Q: The target is a toxin of the RelE/ParE family, from a type II toxin-antitoxin system in Pseudonocardiaceae, and the sequence may be just one domain of it. Its site spans a strand near the N-terminus, two helices and nearby loops.

Target: MRQPIWRYYEAPGGGQTAAREIAKELGGDVRLVAKLAGLQDRITSGETLPRDCTPLGDGLVEARLSVQRNEWRLFYAVREDGLVLLALCFAAKKSQTIPRMIKQARKRLAEWDRRV

Starting minibinder, 93 residues: RLEEAKRAIEALVSDPNADPDAKRKLKGKFDEADRAGKFDQDVLSILQTIFFRVAGSLIRAGASEAILKNFMIVHITLLEFMPEDAERRAREQ

How do the two meet?

A: The binder's third helix lies against the target's strand around Trp6 and its helix around Asp41, while the fourth runs from target Val30 past Ala19 toward Glu10. Nothing here is measured in a lab: all structures and outcomes are computed. Each step makes one replacement in the best design so far and is judged against it.

Q: The binder's Arg89, in helix 4, forms a salt bridge with target Glu10. What's R89N likely to do to binding?

A: Likely diminish it. Asn89 holds no steady contact, although binder Pro83 picks up target Ala19. Asparagine is short and neutral, so it probably lacks both the reach and the charge to pair with Glu10. Arg89 stays.

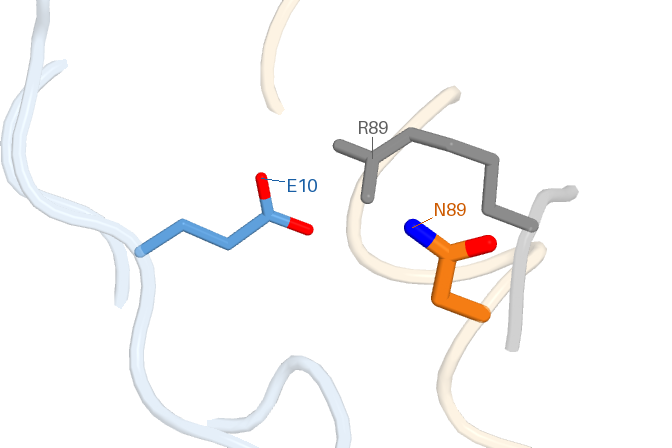
R89N beside target Glu10, with the old side chain in gray, the new one in orange and target residues in blue. In every panel, a dashed line is a polar contact in that particular model; the discussion ignores those that don't recur across predictions.

Q: On the same helix, binder Glu87 pairs with target Arg20. Would E87G strengthen the grip?

A: No, the predicted grip is far weaker, and the variant cannot be placed on the target with confidence. Glycine removes the acid that meets Arg20 and also tends to loosen helices, so either loss could be responsible. Glu87 is kept.

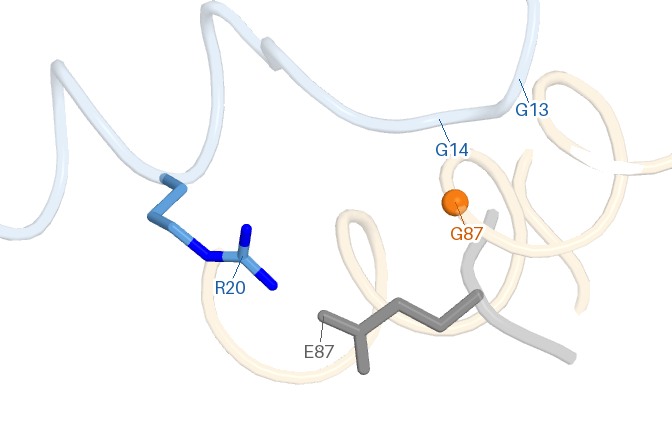
E87G laid onto the earlier design's pose, with target Gly13, Gly14 and Arg20.

Q: Back at the binder's Arg89 and its bridge to target Glu10, is R89Q favourable or unfavourable?

A: Unfavourable, by prediction. Gln89 finds no lasting partner. Glutamine is longer than asparagine and better suited to a helix, yet it also falls behind, which suggests that the positive charge matters. Arginine remains.

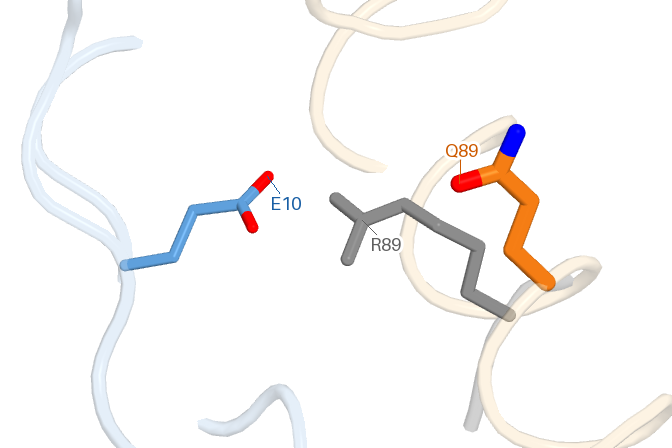
R89Q with target Glu10.

Q: Binder Ile67, in helix 4, has no steady contact with the target. Is I67T better, worse or the same as the best design so far?

A: Better, in the prediction, and it is carried forward. Thr67 makes no steady contact either. Elsewhere, binder Gln48 loses its hydrogen bond to target Tyr8, and binder His75 loses its packing against target Leu36 and Ala37. These contacts do not explain the gain.

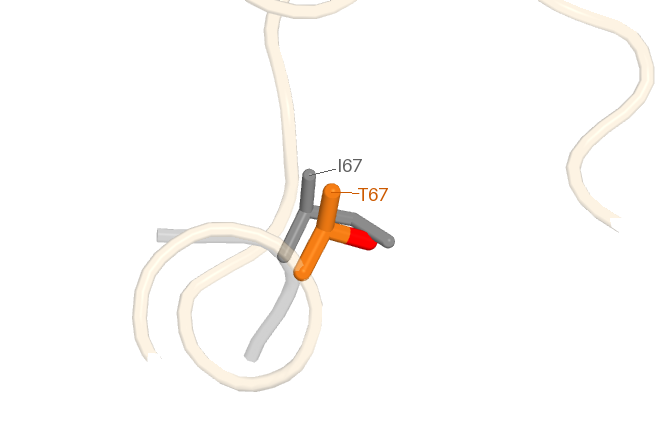
I67T, with no target residue close enough to be drawn.

Q: In helix 3, binder Thr49 rests on target Ile5 and hydrogen-bonds to the backbone of Trp6. Should I prioritize T49E?

A: No, predicted binding falls sharply. Glu49 only grazes target Gln3, Pro4 and Ile5, and the backbone bond is gone. Binder Asp42 gains a salt bridge to target Arg7, but binder Arg53 loses its bridge to target Asp41, and binder Ile76 leaves target Ala23. A long, charged side chain probably cannot sit as close to the strand as threonine, which stays.

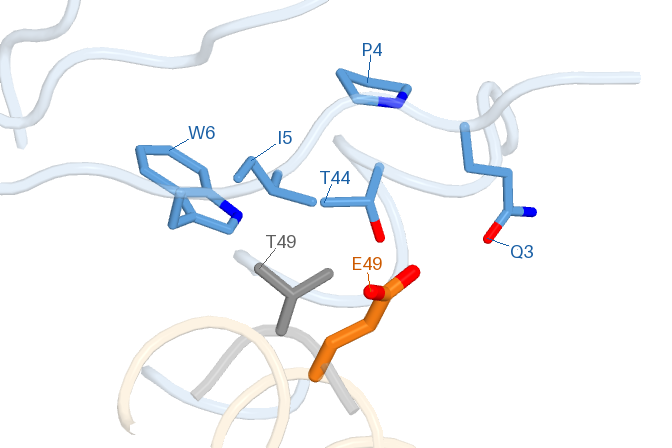
T49E with target Gln3, Pro4, Ile5, Trp6 and Thr44.

Q: Binder Leu79, in helix 4, nestles among target Tyr8, Ala19, Ile22 and Ala23. Does L79M retain, exceed or fall short of the binding of the best design so far?

A: It is predicted to fall far short, with no reliable placement on the target. Methionine is hydrophobic too, but it is unbranched and more flexible. The likely lesson is that this pocket needs leucine's shape as well as its greasiness. Leu79 is kept.

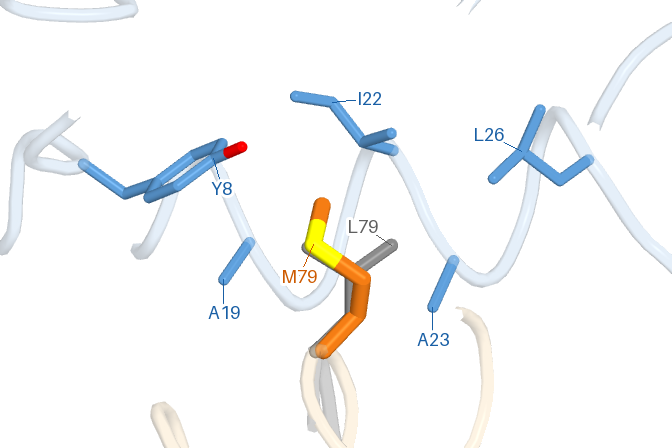
L79M with target Tyr8, Ala19, Ile22, Ala23 and Leu26.

Q: The ring of binder Phe52, in helix 3, lies against target Trp6, Ala37, Gln40 and Asp41. What's F52K likely to do to binding?

A: Likely diminish it greatly, and no trustworthy complex emerges. Lysine might seem a match for Asp41, but it gives up a broad nonpolar face and would probably bury a charge beside Trp6 and Ala37. Phe52 stays.

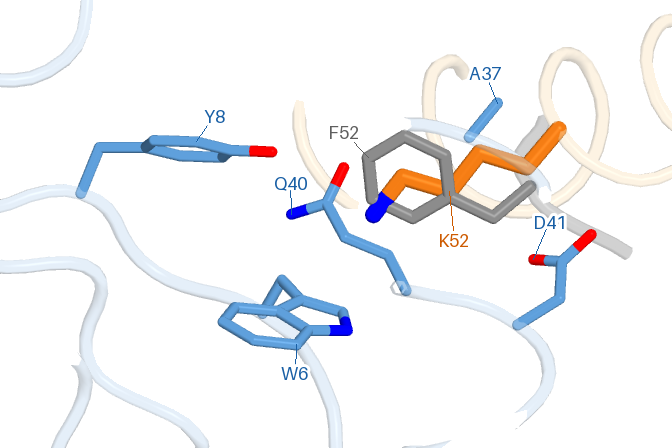
F52K with target Trp6, Tyr8, Ala37, Gln40 and Asp41.

Q: Binder Ala86, in helix 4, just brushes target Glu10, Gly14 and Thr17. Would A86R strengthen the grip?

A: No, it is expected to weaken the grip considerably. Arg86 settles on no target residue, binder Arg89 loses its bridge to target Glu10, and binder Ala90 comes off target Gly13. The bulk of arginine plausibly pushes this end of the helix away from the target's loop, so alanine is retained.

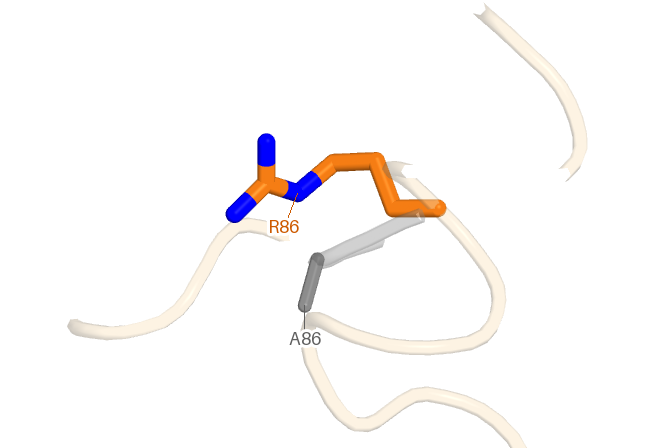
A86R, with the old binder laid onto the new pose and no target residue near enough to be drawn.

Q: In helix 3, binder Arg53 makes a salt bridge with target Asp41 and a hydrogen bond with target Ser45. Is R53Q favourable or unfavourable?

A: Strongly unfavourable, as modelled. Gln53 gives up both partners and hydrogen-bonds to target Gln3 instead. Binder Asp42 pairs with target Arg7, while binder Ile76 loses target Ala23. A neutral amide apparently cannot replace a group that supplies charge and several hydrogen-bond donors at once. Arg53 stays.

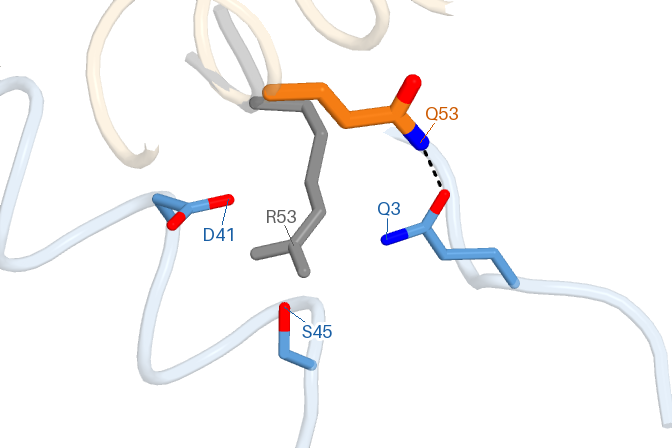
R53Q with target Gln3, Asp41 and Ser45.

Q: Returning to binder Phe52, which covers target Trp6, Ala37, Gln40 and Asp41, is F52P better, worse or the same?

A: Much worse, by prediction, and the binding pose is too uncertain to interpret. Proline removes the aromatic ring and lacks the backbone NH that a helix needs, so it probably harms both the packing and helix 3 itself. It is discarded.

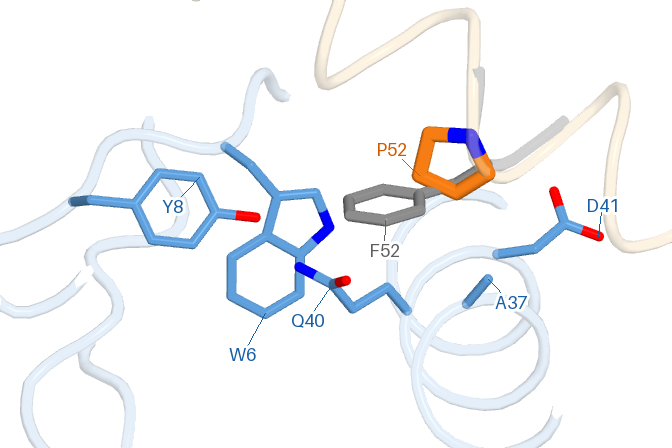
F52P with target Trp6, Tyr8, Ala37, Gln40 and Asp41.

Q: Binder Met82, in helix 4, touches target Tyr8 and Ala19. Should I prioritize M82L?

A: No, computed binding drops. Leu82 keeps no steady contact, and its neighbours rearrange. Binder Pro83 leaves target Thr17 and Arg20, and binder Arg89 leaves target Glu10, while binder Glu80 meets target Ala23 and binder Glu84 pairs with target Arg20. Leucine's shorter, branched shape may seat the helix differently. Met82 is kept.

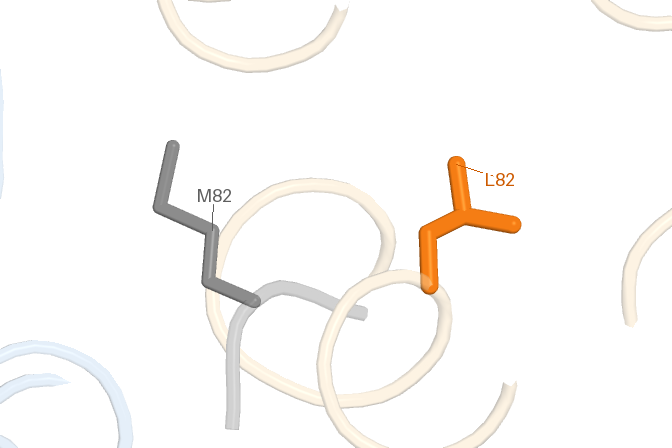
M82L, with the old binder laid onto the new pose and no target residue within drawing range.

Q: Take binder Arg53 again, bonded to target Asp41 and Ser45. Does R53K retain, exceed or fall short of the current binding?

A: It falls short in the prediction, though by less than glutamine does. Lys53 only skims target Gln3 and Asp41, while binder His75 regains target Leu36. Charge alone seems insufficient, and arginine's longer reach and forked tip are probably what engage both partners. Arg53 remains.

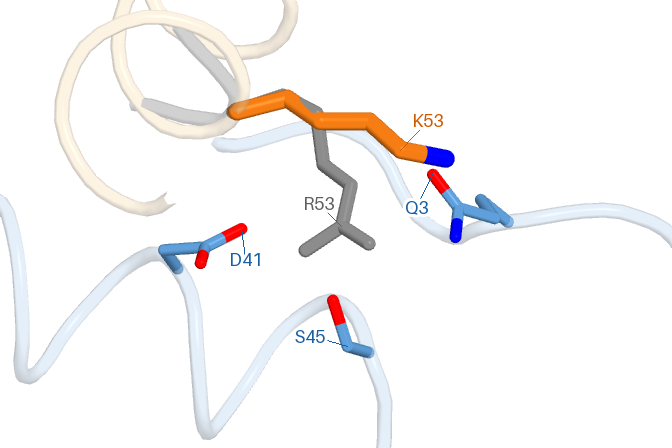
R53K with target Gln3, Asp41 and Ser45.

Q: With binder Phe52 still against target Trp6, Ala37, Gln40 and Asp41, what's F52M likely to do to binding?

A: Likely diminish it, though less severely than lysine or proline. Met52 keeps Trp6, Gln40 and Asp41 but misses Ala37. Together, the three variants suggest that a sizeable nonpolar side chain preserves the pose and that a flat ring fills the space best. Phe52 stays.

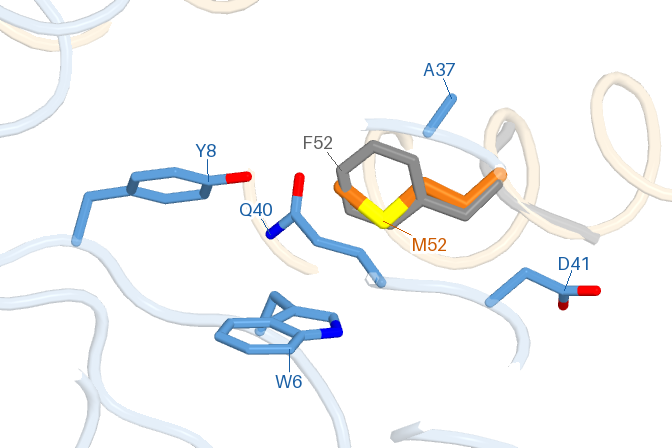
F52M with target Trp6, Tyr8, Ala37, Gln40 and Asp41.

Q: Binder Gln48, in helix 3, leans on target Tyr8 and has had no hydrogen bond to it since I67T. Would Q48M strengthen the grip?

A: Yes, it is predicted to strengthen binding, and it joins I67T in the best design so far. Met48 also packs against Tyr8, and binder His75 recovers its contact with target Leu36. A nonpolar side chain of similar length probably suits the aromatic ring better than an amide that forms no bond with it.

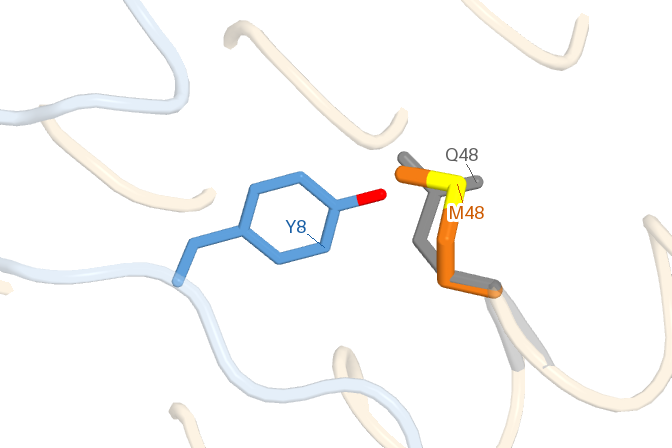
Q48M with target Tyr8.

Q: Binder His75, in helix 4, sits against target Val33 and Leu36. Is H75Y favourable or unfavourable?

A: Favourable, as computed, so it is carried forward. Tyr75 keeps both contacts, adds target Ala37 and hydrogen-bonds to target Tyr8 and Gln40. Binder Phe71 also comes to rest on target Ala34. The larger ring seems to cover more of the nonpolar helix face while putting its hydroxyl within reach of two polar partners.

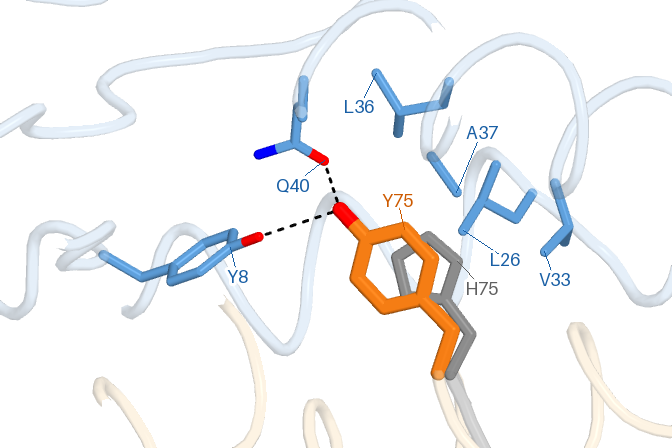
H75Y with target Tyr8, Leu26, Val33, Leu36, Ala37 and Gln40.

Q: Binder Lys69, in helix 4, makes only glancing contact with target Val30. Is K69E better, worse or the same?

A: About the same, by prediction. Glu69 brushes Val30 just as lightly, and the salt bridge between binder Glu65 and target Arg31 disappears. This position is probably too peripheral for its charge to matter much. Lys69 is left in place.

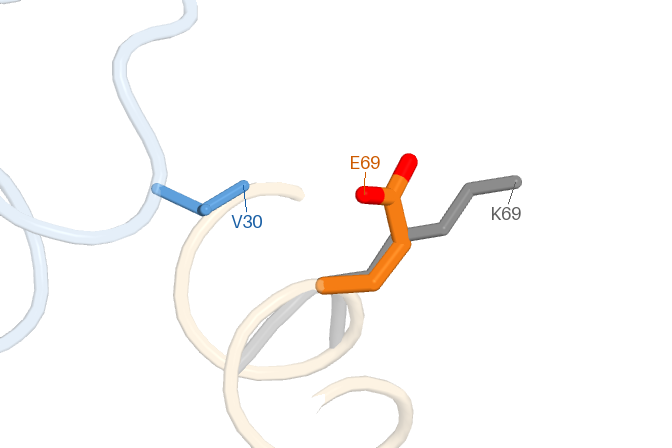
K69E with target Val30.

Q: Which design comes out best overall?

A: The one carrying I67T, Q48M and H75Y. It is predicted to bind far better than the start, and its interface is modelled with confidence.

Final sequence: RLEEAKRAIEALVSDPNADPDAKRKLKGKFDEADRAGKFDQDVLSILMTIFFRVAGSLIRAGASEATLKNFMIVYITLLEFMPEDAERRAREQ

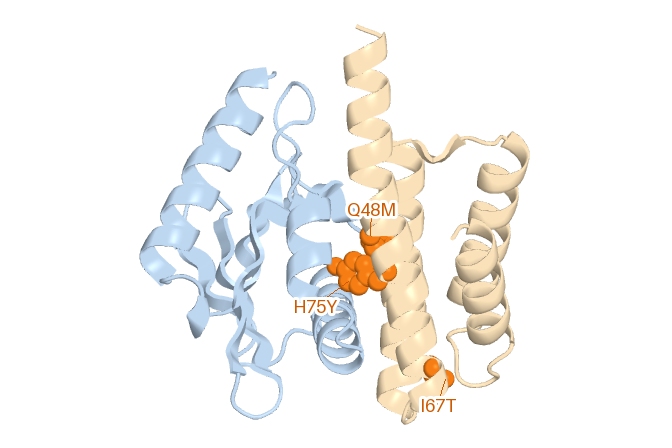
The whole final complex, with the target in pale blue, the binder in pale orange and the side chains changed by I67T, Q48M and H75Y as orange spheres.

Q: What does this target want from a binder?

A: The predictions favor a closely fitted nonpolar core around the target's Trp6, Tyr8 and adjoining helices. On the binder, that means a phenylalanine ring at 52, leucine at 79, methionines at 48 and 82, and a tyrosine at 75 that both packs and hydrogen-bonds. Binder Ile59, Phe71, Met72 and Ile76 extend this surface, though they go untested.

Around the core, the predictions favor specific polar pairings: binder Thr49 with the backbone of target Trp6, binder Arg53 with target Asp41 and Ser45, binder Glu87 with target Arg20, and binder Arg89 with target Glu10. Binder position 86 appears to need a small side chain, 69 tolerates either charge, and threonine at 67 is preferred for reasons the contacts leave unexplained.

The changes to avoid are charge at 49 or 52, bulk at 86, helix-disrupting residues at contact positions, and removal of the charges at 53, 87 or 89. Even mild swaps, such as lysine for arginine at 53 or exchanging leucine and methionine at 79 or 82, lower predicted binding.